# Substitutions in a Helical Minibinder Against a Halobacterial DUF1643 Protein

The starting design is a 65-residue minibinder that lays two helices against a DUF1643 domain-containing protein from Halobacteria.

Target sequence: MDVTDSPGADPPKPTYTDTGATFGGDGTYRYRLSRAWAPGPTAAFVLLNPSTADADTDDRTVTRCVKYAAGMGFGRLTLVNLYALRSSDPAALESHPAPVGPENDAHVAAACEAADRVIVGWGNAGGERGREVAAQLDAEVYAIGTTRAGHPRHPSRTAYDATVGRFSYDG

Starting design: MRPGVEPTETERDDLAIYIRGLPHHAAALEEAGRAGDDELFDDKAELLAWVIKNFRNFLERVERR

Co-folded model of the target and the binder:
Amino acid sequence: MDVTDSPGADPPKPTYTDTGATFGGDGTYRYRLSRAWAPGPTAAFVLLNPSTADADTDDRTVTRCVKYAAGMGFGRLTLVNLYALRSSDPAALESHPAPVGPENDAHVAAACEAADRVIVGWGNAGGERGREVAAQLDAEVYAIGTTRAGHPRHPSRTAYDATVGRFSYDG
Amino acid sequence: MRPGVEPTETERDDLAIYIRGLPHHAAALEEAGRAGDDELFDDKAELLAWVIKNFRNFLERVERR
């Protein structure tokens, strides 16, 4: 049975036992966001760039990642990004002089090293930066499907019952 | 898991996450019950039921393979 058709239609969002976020540049960058709802294994998501979520507020993307992680049996989530620049418009990444952020690579590496599973989902917009980060993370990253161009699909573009599979640019 | 069929690496990874995660979700429900927090208990029960459903679906896929 398709889990998206269960009573309630929408997967439950867990009640958090802990929340957090790490910012830089007086709020220009969000390097890391965390949510916990059980002591269990940790999922790290590596997406494109942050939008409006902070330590106490979820946006649509965080909500979807939490529901995916909870449904897969994780108790905790860390969210990091290819670019730490906070913007709801991905096009801002092309115009900003330093969209990655000076501390971002360290936060990505730490989150992925600490996680029980790394799930990538930056979409086509990840481009060359996405390929560089994937190479740094090495094998054993996962994605919820791939775009036609071969990039890992963003969680906002996937069904809640979609299977998370191993991901590699070079097969 | 069927006799004579080795699990894939992805199946082993998924199983490990479910096996490690399920007891913690069950413990969270028990703790909410002990605390007398009815809203939290209902939330944890709903979450546990969801994870169990996904785990059952996972096992059925492995068995059909």

The binder meets mostly loops. On its first helix, Asp13, Asp14 and Arg20 form salt bridges with target Arg166, Arg117 and Asp116, respectively, while Ile17 rests against target Pro41, Gly73 and Phe74. On its second helix, Asp43, Lys44 and Trp50 follow the target's proline-rich stretch from Pro11 to Thr15. All structures and binding changes described here are computed, and none has been checked by experiment. Each variant is compared with its parent, the best design up to that point.

## 1. R20K

Binder Arg20, on the first helix, lies against target Pro41 and pairs with Asp116. The predicted result of R20K is essentially unchanged binding, and the parent stays. Lysine keeps both contacts, suggesting that either long, positively charged side chain can serve here.

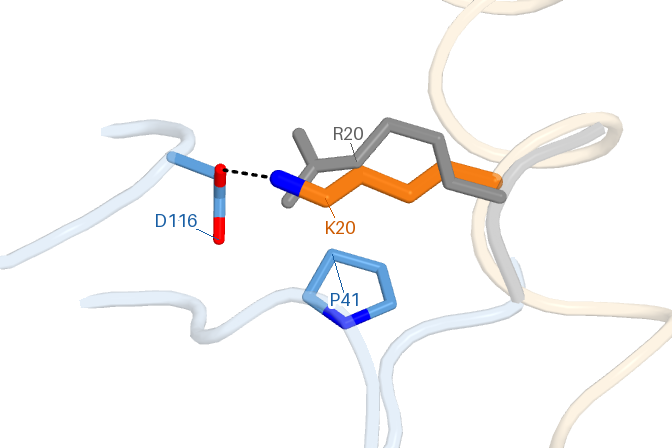
R20K beside target Pro41 and Asp116, with the old side chain in gray, the new one in orange and target residues in blue. In every panel, a dashed line is a polar contact in that particular model; the description keeps to bonds found in a majority of the models.

## 2. W50Q

Binder Trp50, on the second helix, covers target Pro11 and Pro12. With W50Q, modelled binding weakens, so tryptophan is retained. Glutamine only grazes the two prolines. Aromatic faces stack well on proline rings, and the loss of that surface probably accounts for the decline.

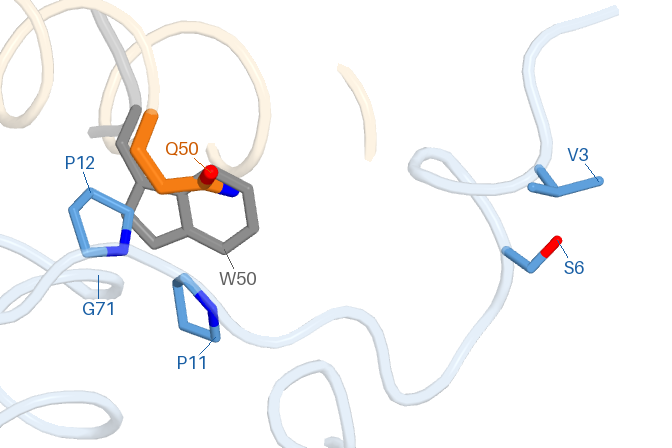
W50Q with target Val3, Ser6, Pro11, Pro12 and Gly71.

## 3. D43N

On the binder's second helix, Asp43 hydrogen-bonds to target Thr15. D43N is expected to raise affinity for the target, and this variant becomes the parent. Asn43 keeps that bond, adds hydrogen bonds to the backbone of target Lys13 and Thr15, and fits against Pro14 and Thr15. Binder Trp50 also gains contact with target Gly71. Unlike a carboxylate, an amide both donates and accepts hydrogen bonds, which likely suits this exposed backbone.

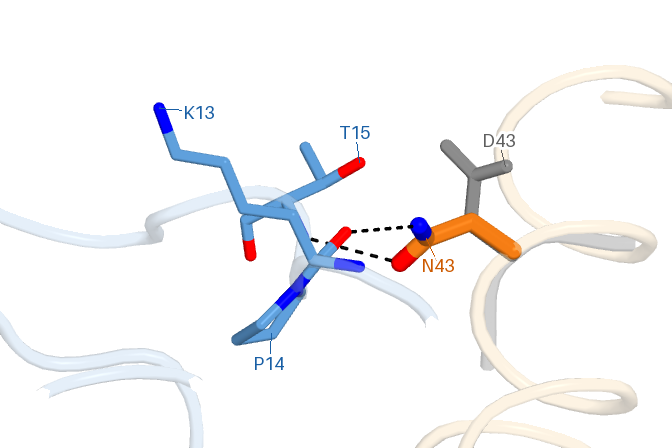
D43N alongside target Lys13, Pro14 and Thr15.

## 4. R20M and N43F

Binder Arg20 engages target Pro41 and Asp116, while Asn43 holds the target segment from Lys13 to Thr15. Carrying R20M and N43F, the modelled complex appears far less stable than the parent, and both are discarded. The binder cannot be placed reliably, so its new contacts are unknown. Methionine cannot form the salt bridge and phenylalanine cannot supply the amide's hydrogen bonds, so either or both could be responsible.

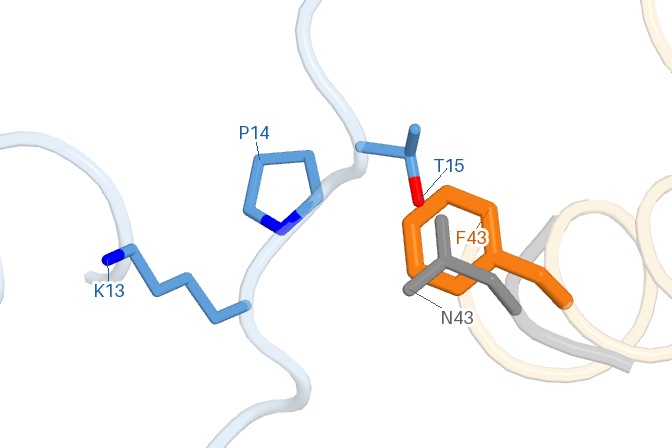
N43F with target Lys13, Pro14 and Thr15.

## 5. N54P

Binder Asn54, on the second helix, touches target Gly71 and hydrogen-bonds to its backbone. For N54P, the prediction is much poorer binding, and the parent stands. Pro54 makes no lasting contact, and the interface shifts. Binder Asp14 loses target Arg117 and binder Tyr18 loses target Met72, although new contacts appear, including binder Leu47 with target Ala70. Proline lacks a backbone amide hydrogen and probably distorts the helix.

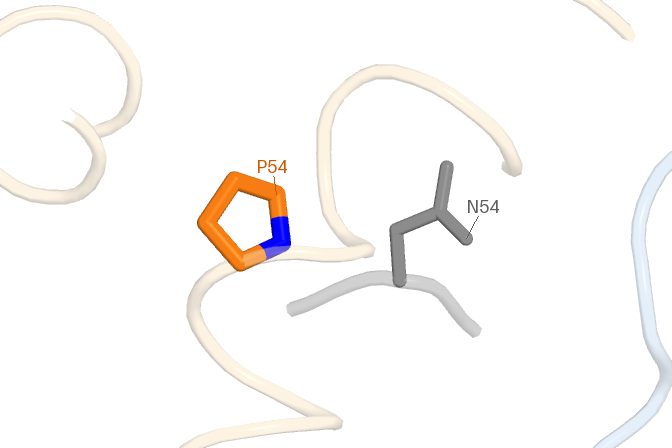
N54P, with the old binder superimposed on the new pose.

## 6. H25Y

In the parent, His25 of the first helix only brushes target Trp37, Ala38, Ala70 and the loop from Gly73 to Gly75. With H25Y, predicted binding improves, and the substitution is carried forward. Tyr25 presses against target Trp37 and Gly73 and hydrogen-bonds to Trp37 and the backbone of Ala70 and Phe74. The longer, hydroxyl-tipped side chain seems to reach partners that histidine holds only loosely. Binder Trp50 also gains target Ala70, Tyr160 and a hydrogen bond to the Lys67 backbone, while binder Asn54 loses its bond to target Gly71.

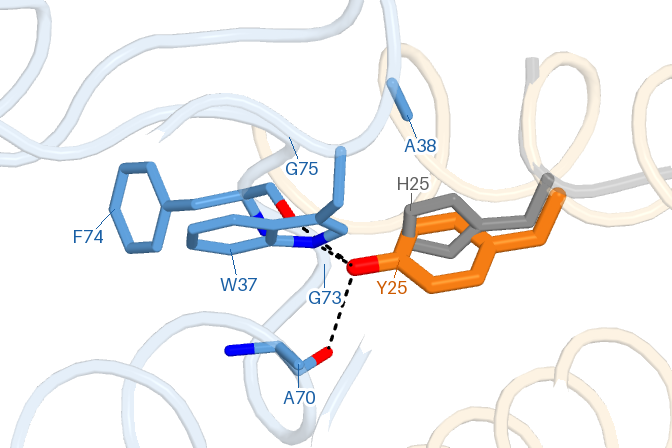
H25Y among target Trp37, Ala38, Ala70, Gly73, Phe74 and Gly75.

## 7. V51Q

Val51, on the binder's second helix, makes glancing contact with target Ala70, Gly71 and Gly73. V51Q is expected to lower affinity sharply, so valine stays. Gln51 meets target Gly71 and hydrogen-bonds to the Ala70 backbone, but binder Tyr25 loses its own bond there, and binder Trp50 loses target Lys67 and Ala70. The larger polar side chain may be gaining its contacts at its neighbours' expense.

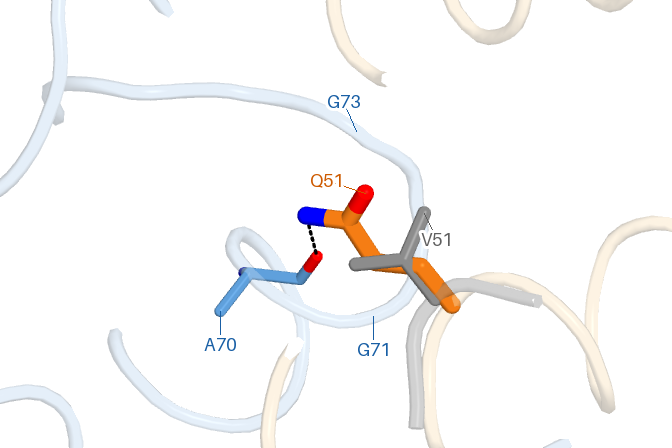
V51Q near target Ala70, Gly71 and Gly73.

## 8. W50F

Binder Trp50 now contacts target Pro11, Pro12, Ala70, Gly71 and Tyr160 and hydrogen-bonds to the Lys67 backbone. Carrying W50F, the computed complex appears about as stable as the parent, which is kept. Phe50 retains only the prolines and Gly71, while binder Asn54 regains its bond to target Gly71. Taken with W50Q, this suggests that an aromatic face on the prolines matters more than the indole's hydrogen bond.

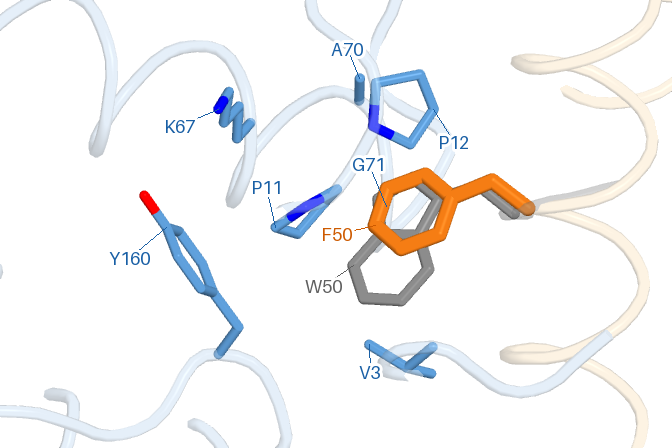
W50F with target residues including Pro11, Pro12, Lys67, Gly71 and Tyr160.

## 9. D14N and K44R

Binder Asp14 forms a salt bridge with target Arg117, and binder Lys44 hydrogen-bonds to the backbone of target Trp37. The computed outcome of D14N with K44R is improved binding, and both pass into the new parent. Asn14 trades the salt bridge for a hydrogen bond to the backbone of target Val164, while Arg44 reaches the backbones of target Thr15 and Trp37. Binder Asp13 also gains contacts with target Arg117 and Tyr142, as does binder Tyr25 with target Phe74. Better pairing with loop backbone is a plausible cause, though neither substitution can be credited alone.

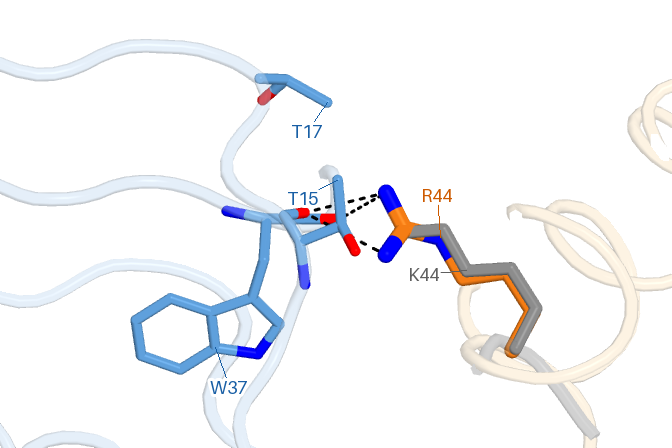
K44R beside target Thr15, Thr17 and Trp37.

## 10. E30D

Binder Glu30, on the first helix, has no persistent partner on the target. With E30D, predicted binding holds steady, and the parent is unchanged. Asp30 likewise stays clear of the target, which probably explains the tolerance. Binder Asn54 loses its hydrogen bond to target Gly71 at no evident cost.

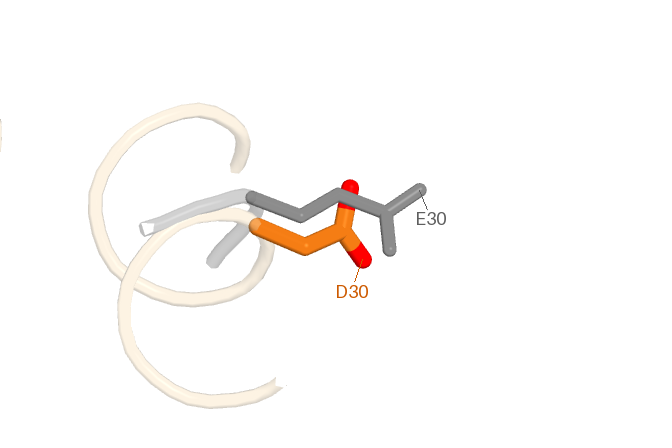
E30D on the binder, with no target residue close enough to be drawn.

## 11. R61W

Arg61, late in the binder's second helix, skims target Asp161 and Thr163. R61W is expected to lower affinity and is not adopted. Trp61 finds no stable contact with the target. A bulky hydrophobic ring may be poorly suited to this polar edge, but the contacts do not explain the decline.

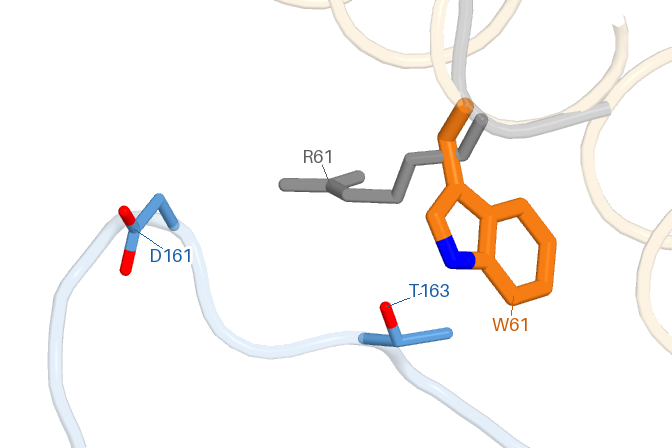
R61W near target Asp161 and Thr163.

## 12. H24R

Binder His24, on the first helix, lies across target Pro39 and Gly40. Carrying H24R, the modelled complex appears about as stable as the parent, so histidine remains. Arg24 covers the same two residues, presumably with its aliphatic stem. Changes elsewhere seem to balance: binder Val51 gains target Gly71 and Gly73, for example, while binder Trp50 loses its bond to target Lys67.

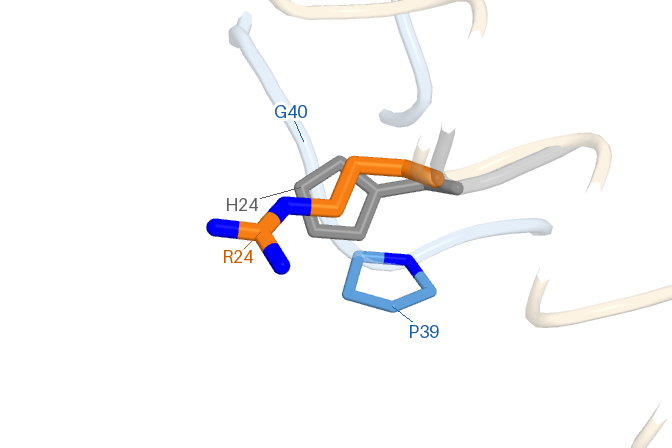
H24R beside target Pro39 and Gly40.

## 13. H24E

H24E places an acid where binder His24 meets target Pro39 and Gly40. The prediction is that binding is largely unaffected, and the parent stays. Glu24 keeps only target Pro39, and binder Tyr25 shifts its packing from target Trp37 to Ala38. Because opposite charges fare alike, charge appears unimportant at position 24.

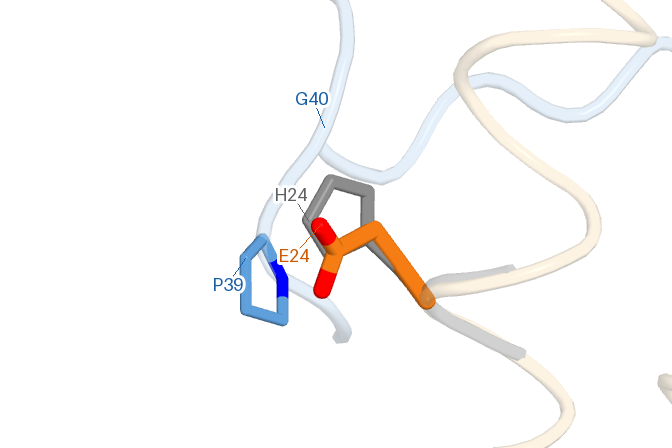
H24E beside target Pro39 and Gly40.

## 14. R61S

This variant shortens binder Arg61, which lightly touches target Asp161 and Thr163. With R61S, computed binding stays about level, and the parent is retained. Ser61 has no lasting contact with the target, implying that the arginine contributes little and that the R61W penalty comes from the tryptophan itself.

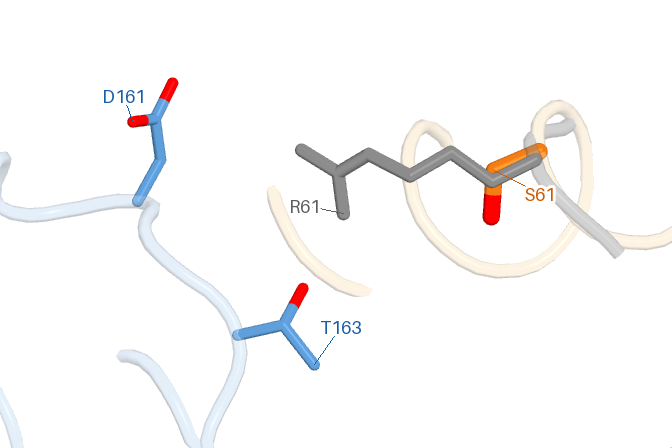
R61S near target Asp161 and Thr163.

## 15. H24Y and D38P

Binder His24 rests on target Pro39 and Gly40, whereas binder Asp38, early in the second helix, lacks a steady target contact. Together, H24Y and D38P are expected to leave affinity intact, and neither is carried forward. Tyr24 keeps both contacts and Pro38 adds none, while binder Arg44 loses its bonds to target Thr15 and Trp37. Proline is often tolerated near the start of a helix, which may explain the contrast with N54P.

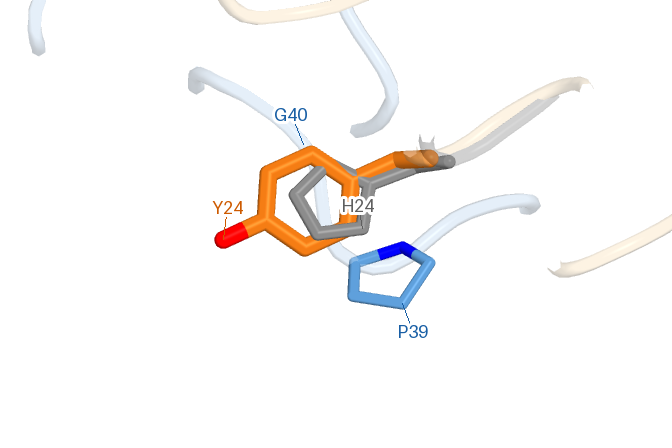
H24Y beside target Pro39 and Gly40.

## 16. R61N

R61N puts a neutral amide in place of binder Arg61, at the fringe of target Asp161 and Thr163. The predicted complex appears as stable as the parent, which again stands. Asn61 does not engage the target, consistent with a position that accepts polar side chains without needing a positive charge.

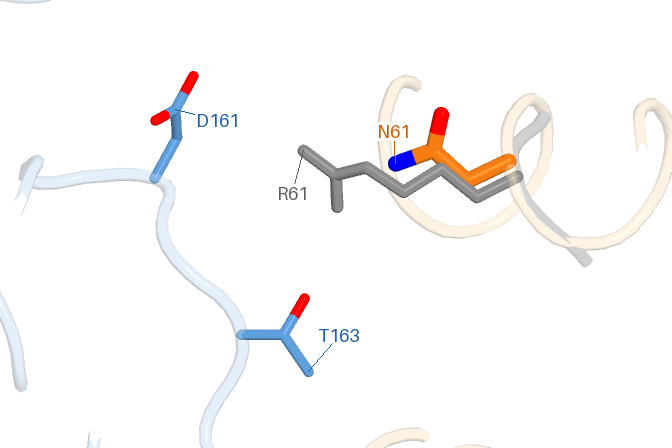
R61N near target Asp161 and Thr163.

## 17. A45V and L47K

On the binder's second helix, Ala45 has no regular target contact, while Leu47 nestles against target Pro12 and Pro14. The predicted result of A45V with L47K is much poorer binding, and both are dropped. Val45 remains off the interface and Lys47 still touches both prolines, but binder Asn43 and Arg44 each lose a contact with target Thr15, and binder Tyr25 loses packing against target Phe74. Burying a charge against the prolines may be costly, or the branched valine may disturb the helix; the two effects cannot be separated.

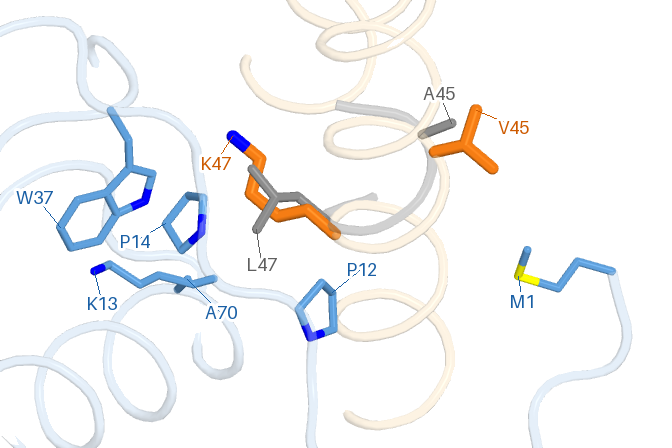
L47K and A45V with target Met1, Pro12, Lys13, Pro14, Trp37 and Ala70.

## The final design and what the target favors

The best design overall is variant 9, which carries D14N, H25Y, D43N and K44R. It is predicted to bind far better than the starting design, and its interface is modelled with confidence.

Final design: MRPGVEPTETERDNLAIYIRGLPHYAAALEEAGRAGDDELFDNRAELLAWVIKNFRNFLERVERR

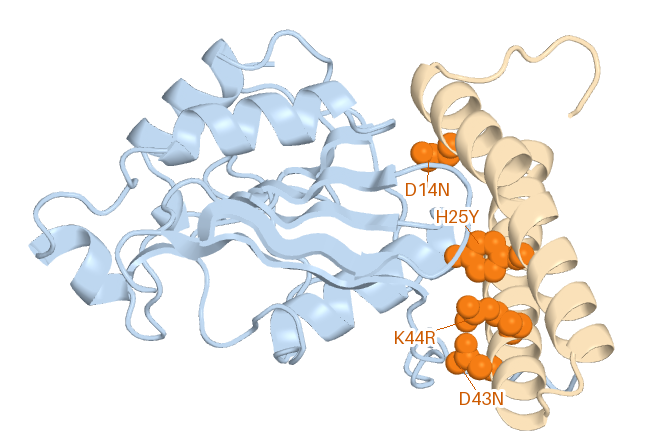
The final complex, with the target in pale blue, the binder in pale orange and side chains that differ from the start as orange spheres.

The predictions favor a binder that hydrogen-bonds to the target's exposed backbone and covers its prolines. An amide at binder position 43 suits target Lys13 to Thr15, and tyrosine at 25 suits the site formed by target Trp37, Ala70 and Phe74. Binder Asn14 and Arg44 are favored as a pair. Position 50 calls for an aromatic ring over target Pro11 and Pro12, with binder Leu47 covering target Pro12 and Pro14 alongside it.

On the binder's first helix, arginine or lysine at 20 pairs with target Asp116. Binder Asp13 bridges to target Arg166, and binder Ile17 and Tyr18 supply hydrophobic packing, although these three are untested by substitution. Position 24 accepts varied chemistry, and position 61 accepts small polar residues.

The predictions disfavor glutamine at binder position 50 or 51, proline within the helix at 54, tryptophan at 61, and the pairs R20M with N43F and A45V with L47K. A new hydrogen bond appears to be a poor trade when it displaces the contacts of binder Tyr25 and Trp50.